# Editing a minibinder against a YlxR family protein

The target was a YlxR family protein from Acidimicrobiales.

Target sequence: MPPTRPPKAATTSGDTAGPVRTCVGCRQRHDQADLVRITRSDEGSLLVGRTLPGRGAWLCRASASCLDLAVRRNGFARSLRAPVSATALAELRSALDAGQGS

Starting minibinder: PPELSPEEFARRFNEIEADVDAGILDPDKNPAEVQRVMDRTLGGSSIYREIKRRAGAKPGEPIDVYDFNNEWDMYLEQQ

A model of the two together, with the target as the first chain:
């Protein structure tokens, strides 16, 4: 039998039992559908995209507070294991603000 | 160190997670202590090495417990 992890709160909808990932901001486990995946390009830009290759960091969708926590904690550089510039973070924030439907 | 079954590995990592949740281990205040506990408790395990490898940590390089947590979830998903 494969090992199991402690479940999330019992009141979460069981019919959304897709993969779980840990938000780099709030550090809580969420359904992957509630998160966005962030990767680092070879040029150092932070890109949003679930299917992009490479190492990814996960962040709560549409959550400015989780983004702020991730930046304060240097979570992107640590999780992606690569340097992340202030410019890249500012561009990410802009992209996340603008990309709410697309 | 002896090879851990996936079940024993999970049990040991769950205990580390519980200590973090309880504030007994504080990855912000003393990340080195958390790393020492992970290495002592899980070190030598092929699962530990594989998850660190997937996370991009070189041998001997530390890994944040929450990044490990995320890679462990992905590892289990694939089993």
């Amino acid at each position: 039998m494969p090992p199991t992890r402690p479940p999330k709160a019992a009141t979460t909808s069981g019919d959304t039992a897709g993969p779980v990932r840990t938000c780099v901001g709030c550090r809580q486990r969420h359904d992957q559908a509630d998160l966005v995946r962030i990767t680092r390009s070879d040029e150092g830009s932070l890109l949003v995209g679930r299917t992009l290759p490479g190492r990814g960091a996960w962040l709560c969708r549409a959550s400015a507070s989780c983004l702020d926590l991730a930046v304060r904690r240097n979570g992107f550089a640590r999780s992606l294991r690569a340097p992340v510039s202030a410019t890249a973070l500012a561009e990410l924030r802009s992209a996340l603000d603008a990309g709410q439907g697309s | 160190p002896p090879e851990l079954s996936p079940e024993e590995f999970a049990r040991r990592f769950n205990e580390i997670e519980a200590d973090v949740d309880a504030g007994i281990l504080d990855p912000d205040k003393n990340p080195a202590e958390v790393q020492r506990v992970m290495d002592r408790t899980l070190g030598g395990s092929s699962i530990y090495r594989e998850i660190k490898r997937r996370a991009g940590a070189k041998p001997g390089e530390p890994i944040d417990v929450y990044d490990f947590n995320n890679e462990w979830d992905m590892y289990l998903e694939q089993q």

All structures and effects on binding described here were computed, and none has been checked by experiment.

## Helix 4 and the loop before it

The first trial applied I63->R/D73->E/E77->A to the starting binder. Its loop residue I63 grazed target R81. On helix 4, D73 formed a salt bridge with target R29, while E77 lay against target P19 and paired with target R21. Predicted binding was much weaker, and the variant could not be placed reliably. The target is rich in arginine, so removing an acid and adding a positive charge may both have hurt.

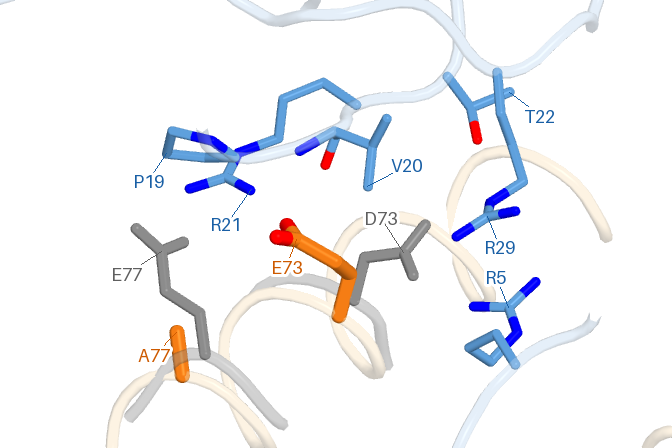
D73->E and E77->A laid onto the earlier pose near target P19, R21 and R29, with old side chains gray, new ones orange and target residues blue. These views use one predicted model apiece and draw its polar contacts as dashes; the text goes by what most predictions agree on, which may be fewer bonds.

Trial 2 made R54->A/E61->I/Y66->L. Binder R54, on helix 3, brushed target R55; E61 in the loop formed a salt bridge with target R81; and Y66 on helix 4 rested on target R27. The set was predicted to be very damaging, leaving no trustworthy pose. Isoleucine cannot pair with a charge, and leucine lacks the flat ring that can lie along an arginine, so either loss could have mattered.

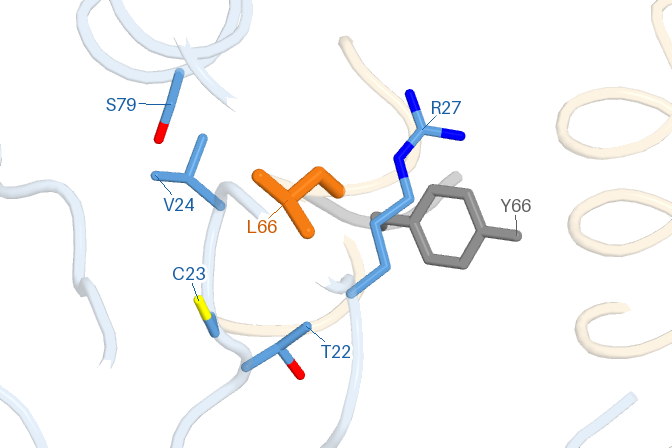
Y66->L beside target T22, V24 and R27.

Trial 3, E61->D/Y66->D/D73->I, changed the binder's partners for target R81, R27 and R29, respectively. This was expected to reduce affinity sharply. No convincing complex emerged even though the binder's net charge was unchanged, suggesting that the shape and placement of side chains mattered as well as charge.

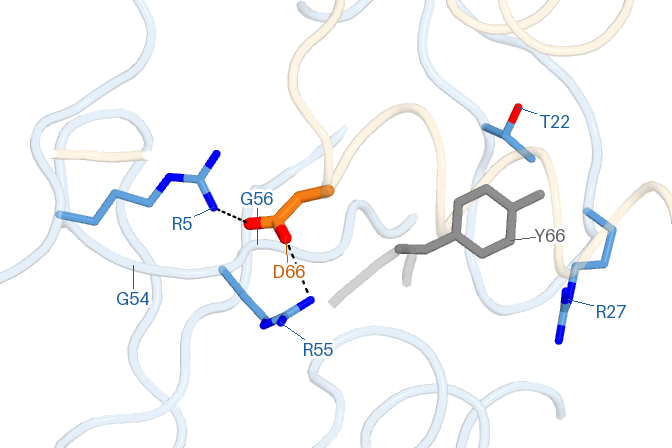
Y66->D near target R5, T22 and R27.

## The loop facing target R81 and its neighbors

Trial 4 introduced F13->W/G56->Y/D67->Y. Binder F13, on helix 1, had no lasting contact, and G56 in the loop made a backbone hydrogen bond to target R81. D67 on helix 4 paired with target R78 and both hydrogen-bonded to and nestled against target S79. The variant was predicted to bind more weakly.

The pose shifted: binder Y56 kept the backbone bond, W13 grazed target R29, and Y67 leaned on target R55. New contacts joined binder E17, D28 and Y66 to target R29, R78 and T22, respectively, but apparently did not repay the loss of the aspartate's interactions.

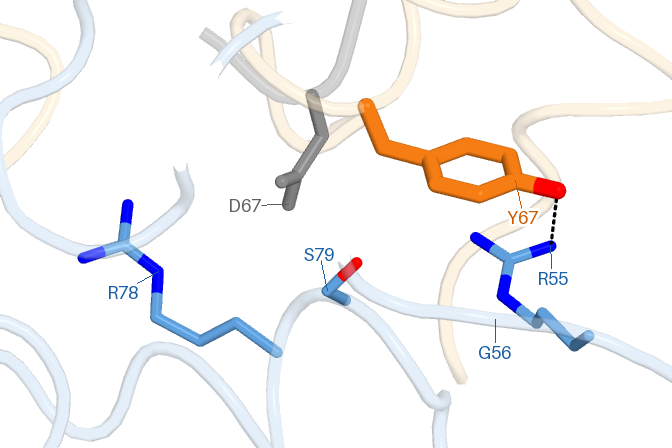
D67->Y among target R55, R78 and S79.

Trial 5 placed G56->D/A57->E in the binder loop, where G56 bonded through its backbone to target R81 and A57 lightly touched it. The result was expected to be a far weaker binder. Neither new acid formed a salt bridge with that arginine. Binder E61 traded its own salt bridge for a backbone bond, P62 lost its bond, and A55 switched from target R55 to R81, while A10 picked up target P6. Glycine permits backbone angles that other residues resist, so replacing it may have disturbed the loop.

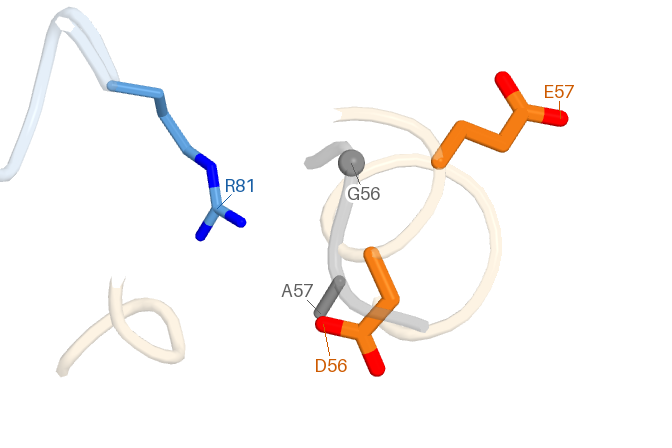
G56->D and A57->E near target R81, with the old binder laid onto the new pose.

## Around target T22, R27 and R29

Trial 6 tested N70->E/L76->F on helix 4 of the starting design, still the best design so far. Binder N70 hydrogen-bonded to the backbone of target T22, whereas L76 had no regular partner. Predicted binding was far weaker, with no dependable pose. Asparagine can donate a hydrogen bond and charged glutamate cannot, which is one plausible cause.

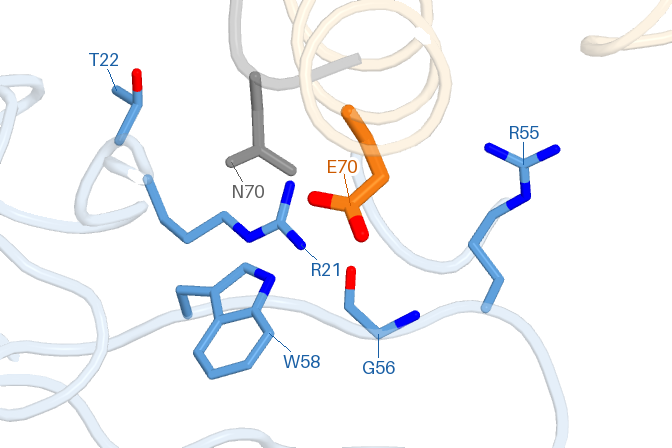
N70->E near target R21, T22 and W58.

Trial 7 combined E17->L/P62->F/Y66->F. Binder E17 on helix 1 formed a salt bridge with target R5, P62 made a backbone bond to target R81, and Y66 lay on target R27. The combination was predicted to be advantageous and became the best design so far.

Binder F66 kept the packing on target R27, so the tyrosine hydroxyl seemed dispensable. L17 and F62 only skimmed target R29 and R81, respectively, while binder N69 gained a hydrogen bond to target R29. That bond may have helped, but the contacts did not clearly explain the gain.

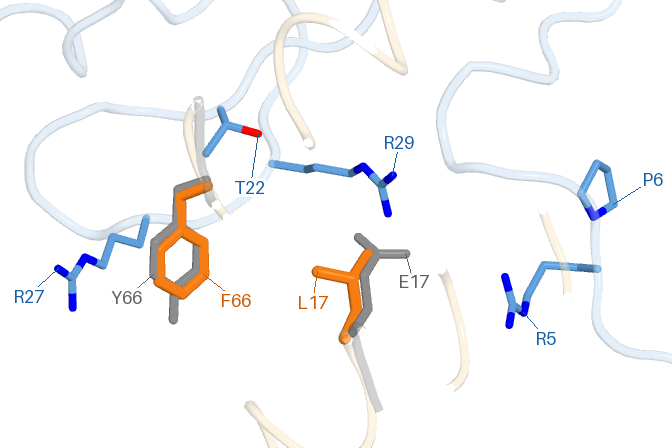
Y66->F and E17->L near target R5, R27 and R29.

Trial 8 added N69->Q/W72->Y to helix 4 of that design. Binder N69 hydrogen-bonded to target T22 and R29, and W72 just reached target R29. The pair was expected to enhance affinity, and both edits were carried forward. Binder Q69 kept the bond to target T22 and now packed against R29, while Y72 remained a glancing contact. A longer amide or a smaller ring may have eased the fit, though their effects could not be separated.

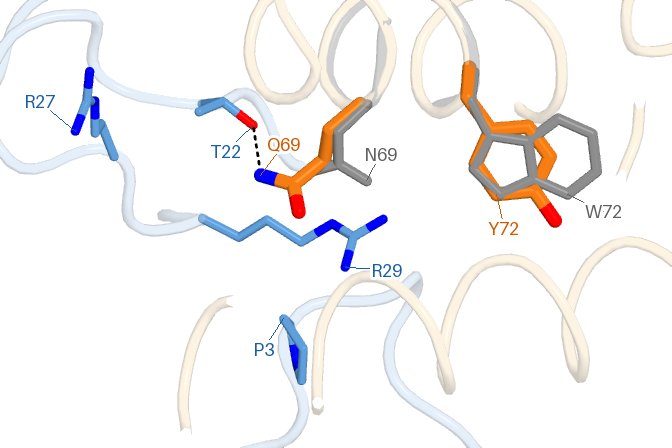
N69->Q and W72->Y beside target T22, R27 and R29.

Trial 9 made F13->W/D64->S/N70->V. Binder F13 had no steady partner, loop residue D64 packed against and paired with target R78, and N70 sat against target T22, bonding to its backbone. Compared with the trial 8 design, this was predicted to be highly damaging, and its placement was uncertain. Serine lacks the charge for the salt bridge, and valine's side chain cannot make the hydrogen bond.

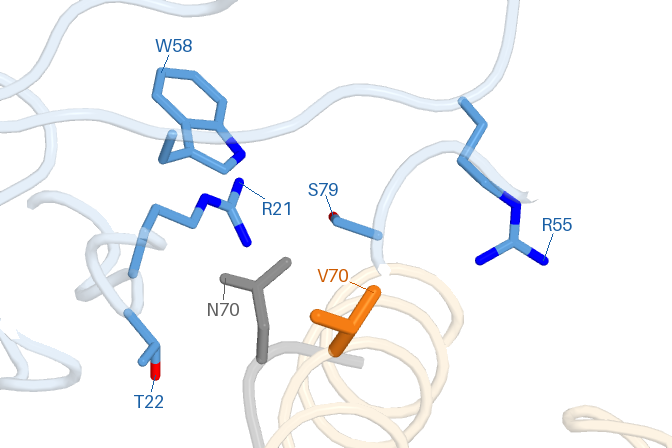
N70->V near target R21, T22 and W58.

In trial 10, D21->F/N70->M changed a helix 1 residue with no stable contact and the binder's link to the target T22 backbone. The variant was predicted to bind much more weakly and had no credible pose. Like glutamate and valine, methionine lacks asparagine's amide, suggesting a need for that group, although position 70 was never edited alone.

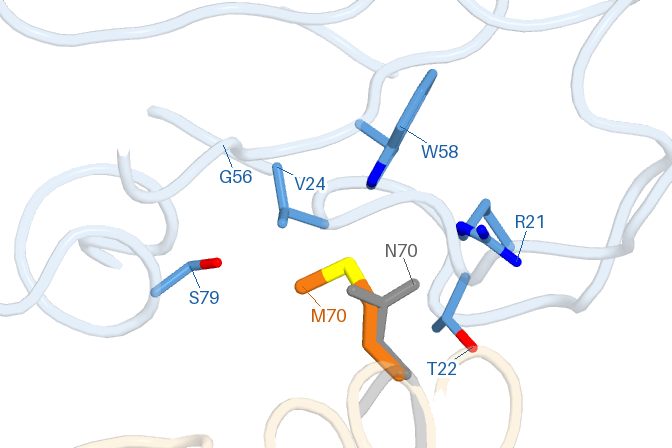
N70->M laid onto the earlier pose near target R21, T22 and W58.

Trial 11 brought in L17->P/E61->L/F66->L. Binder L17 grazed target R29, E61 paired with target R81, and F66 covered target R27. A large drop in affinity was expected, and no binding arrangement was well supported. Proline may have distorted helix 1, while the leucines removed both a charge and a ring.

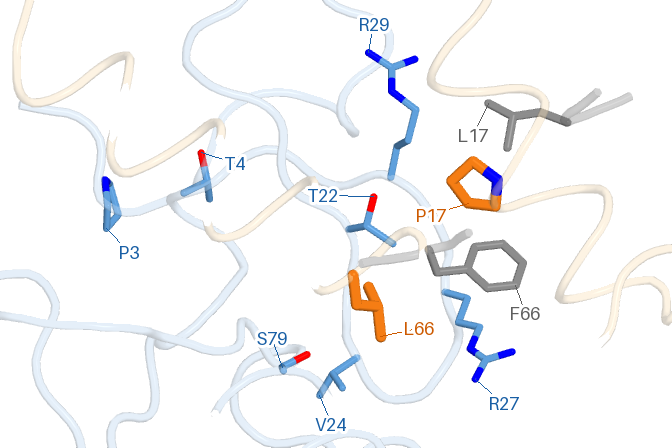
F66->L and L17->P near target T22, R27 and R29.

Trial 12 was L17->F/D28->R/F66->A. Binder L17 brushed target R29, while loop residue D28 and F66 shared target R27, through a salt bridge and packing respectively. Predicted binding became much weaker, with no reliable complex. Target R27 probably lost on both sides, as alanine offers little surface and arginine would turn attraction into repulsion.

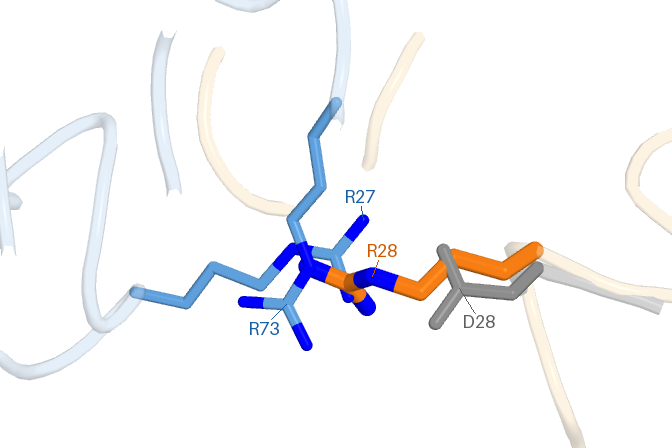
D28->R laid onto the earlier pose near target R27 and R73.

## The flanks facing target R81 and R21

Trial 13 paired L17->M/E61->I, replacing the binder's light touch on target R29 and its salt bridge with target R81. This was expected to be a much weaker binder. The pose moved, and neither new residue held a contact. Binder A55 and G56 lost their backbone bonds to target R55 and R81, and N70 stopped packing on target T22, although binder E71 found a salt bridge with target R55. These wider losses suggested that E61 had helped anchor the loop.

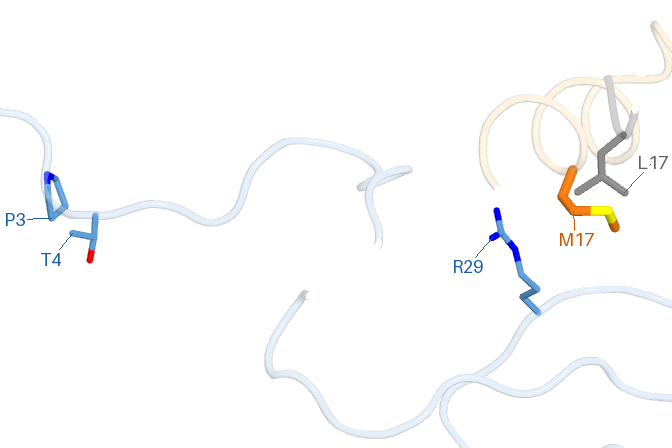
L17->M near target P3, T4 and R29.

Trial 14 put D73->G/E77->N into helix 4. Binder D73 lay against target V20 and paired with R29, and E77 did likewise with target P19 and R21. The edits were predicted to be severely damaging, and the binder could not be positioned with confidence. Both charges were gone, and glycine may also have loosened the helix.

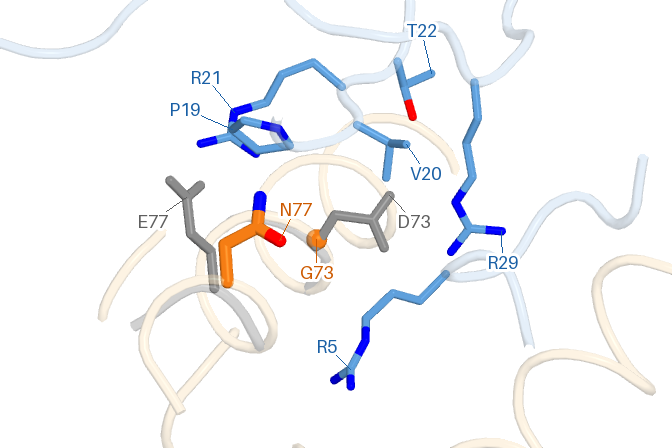
D73->G and E77->N laid onto the earlier pose near target P19, V20, R21 and R29.

Trial 15 used G56->S/F66->R/M74->T. Binder G56 made its backbone bond to target R81, F66 rested on target R27, and M74 on helix 4 lay along target R21. Predicted binding was far weaker, and the pose was unresolved. Plausibly, the new arginine repelled target R27, and threonine was too short to replace methionine's packing.

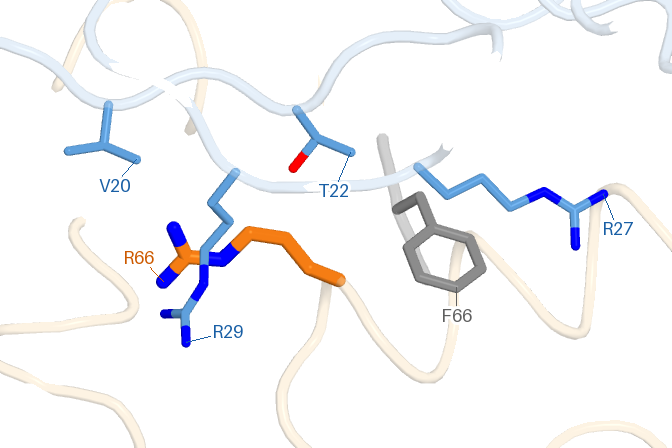
F66->R near target T22, R27 and R29.

## The target's N-terminal segment and the surrounding contacts

Trial 16 applied D21->S/F62->E/Q69->N to the trial 8 design. Binder D21 had no consistent partner, F62 skimmed target R81, and Q69 bonded to target T22 while leaning on R29. The variant was predicted to bind more tightly and became the best design so far.

Binder S21 still made no steady contact, but E62 restored a backbone bond to target R81. N69 bonded to target T22 and now to R5, including through a backbone hydrogen bond. Binder A10 packed on target P3, N14 bonded to the target T4 backbone, and D67 regained its bond to target S79. Engaging the target's N-terminal segment may explain the gain. Since asparagine had occupied position 69 before without these bonds to R5, its surroundings probably mattered too.

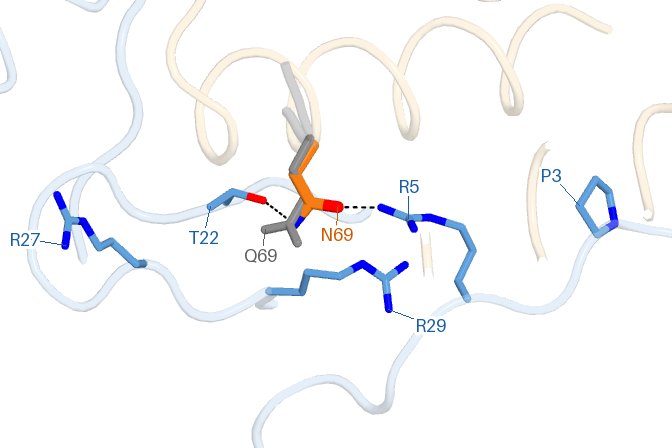
Q69->N among target P3, R5, T22 and R29.

Trial 17 tried A10->V/G56->D/E61->K on this design. Binder A10, on helix 1, sat against target P3, while G56 and E61 held target R81 by a backbone bond and a salt bridge. The set was expected to reduce affinity greatly and gave no believable pose. Lysine would repel target R81, and branched valine might have crowded target P3.

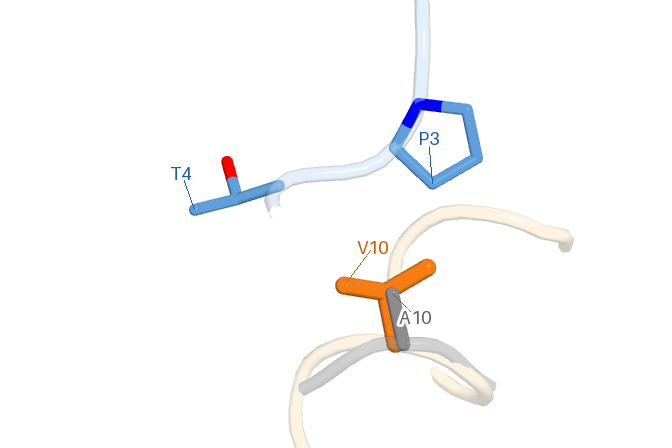
A10->V laid onto the earlier pose beside target P3 and T4.

Trial 18 made E7->M/A57->M/E77->D. Binder E7 on helix 1 grazed target M1, A57 grazed target R81, and E77 packed on target P19 while pairing with R21. The variant was expected to be a far weaker binder.

Binder D77 kept the salt bridge but lost the packing, probably because aspartate is shorter. M7 had no steady partner, and M57 only brushed target R81. Binder A10, R54 and G56 lost their contacts with target P3, R55 and R81, respectively. New links from binder A55, N69 and E71 to target R81, R29 and R55 apparently did not compensate.

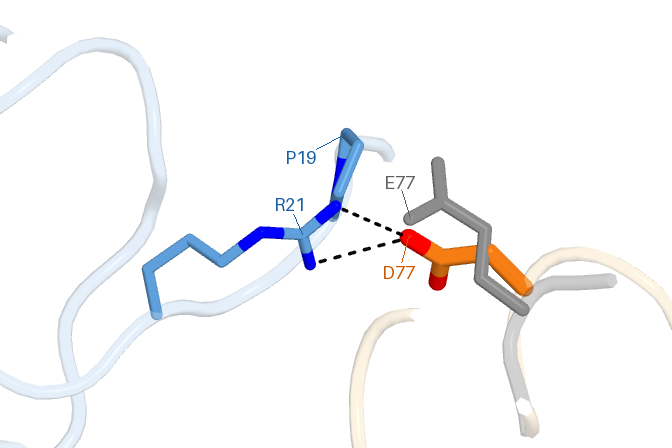
E77->D beside target P19 and R21.

Trial 19 combined D64->T/D67->E/E77->N. Binder D64 paired with and lay against target R78, D67 bonded to and packed on target S79, and E77 engaged target P19 and R21. Predicted binding was much weaker, with no secure placement. Neutralizing positions 64 and 77 would forfeit their salt bridges, and the longer acid at 67 may have fitted poorly.

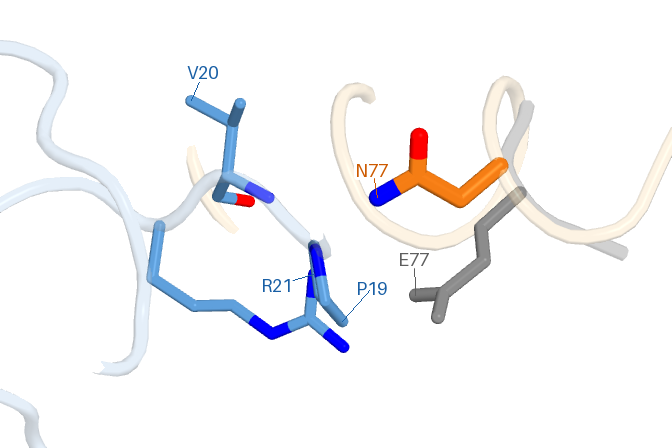
E77->N laid onto the earlier pose near target P19, V20 and R21.

## What this target wants from a binder

The best design overall came from trial 16. It differed from the start by E17->L/D21->S/P62->E/Y66->F/W72->Y and was predicted to bind much more tightly, with a confidently modeled interface.

Final sequence: PPELSPEEFARRFNEILADVSAGILDPDKNPAEVQRVMDRTLGGSSIYREIKRRAGAKPGEEIDVFDFNNEYDMYLEQQ

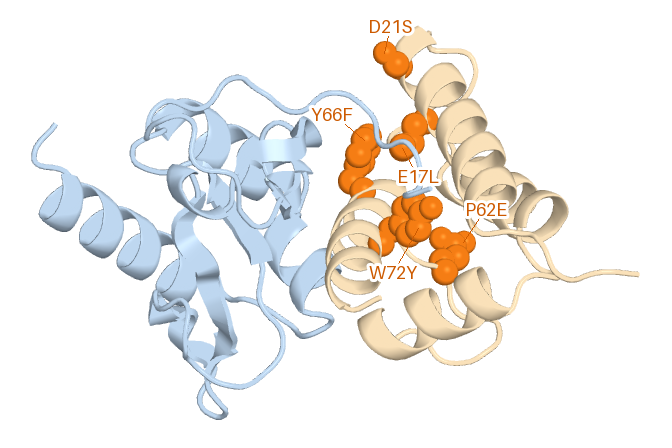
The final complex, with the target pale blue, the binder pale orange and side chains that differ from the start as orange spheres.

Because edits always came in groups, preferences at single positions remain inferences. The predictions favored well-placed acids facing the target's arginines: binder D28 for R27, E61 for R81, D64 for R78, D73 for R5 and R29, and E77 for R21. Length seemed to matter, since every variant that swapped aspartate and glutamate at 61, 67, 73 or 77 fared much worse.

Along binder helix 4, they favored an aromatic ring at 66 against target R27, aspartate at 67 for target S79, an amide at 69 and asparagine at 70 for target T22, and methionine at 74 along target R21. In the final model, binder A10, N14, N69, Y72 and L76 also held the target's N-terminal segment from P3 to R5.

The predictions argued against replacing binder G56, whose loop gripped target R81 largely through backbone bonds, against adding positive charge opposite the arginines, and against removing the acids above. Binder E17 was an exception, an acid whose salt bridge could be given up. Extra acids at 56 and 57 formed no salt bridges, so negative charge appeared useful where it could reach a partner without disturbing the backbone.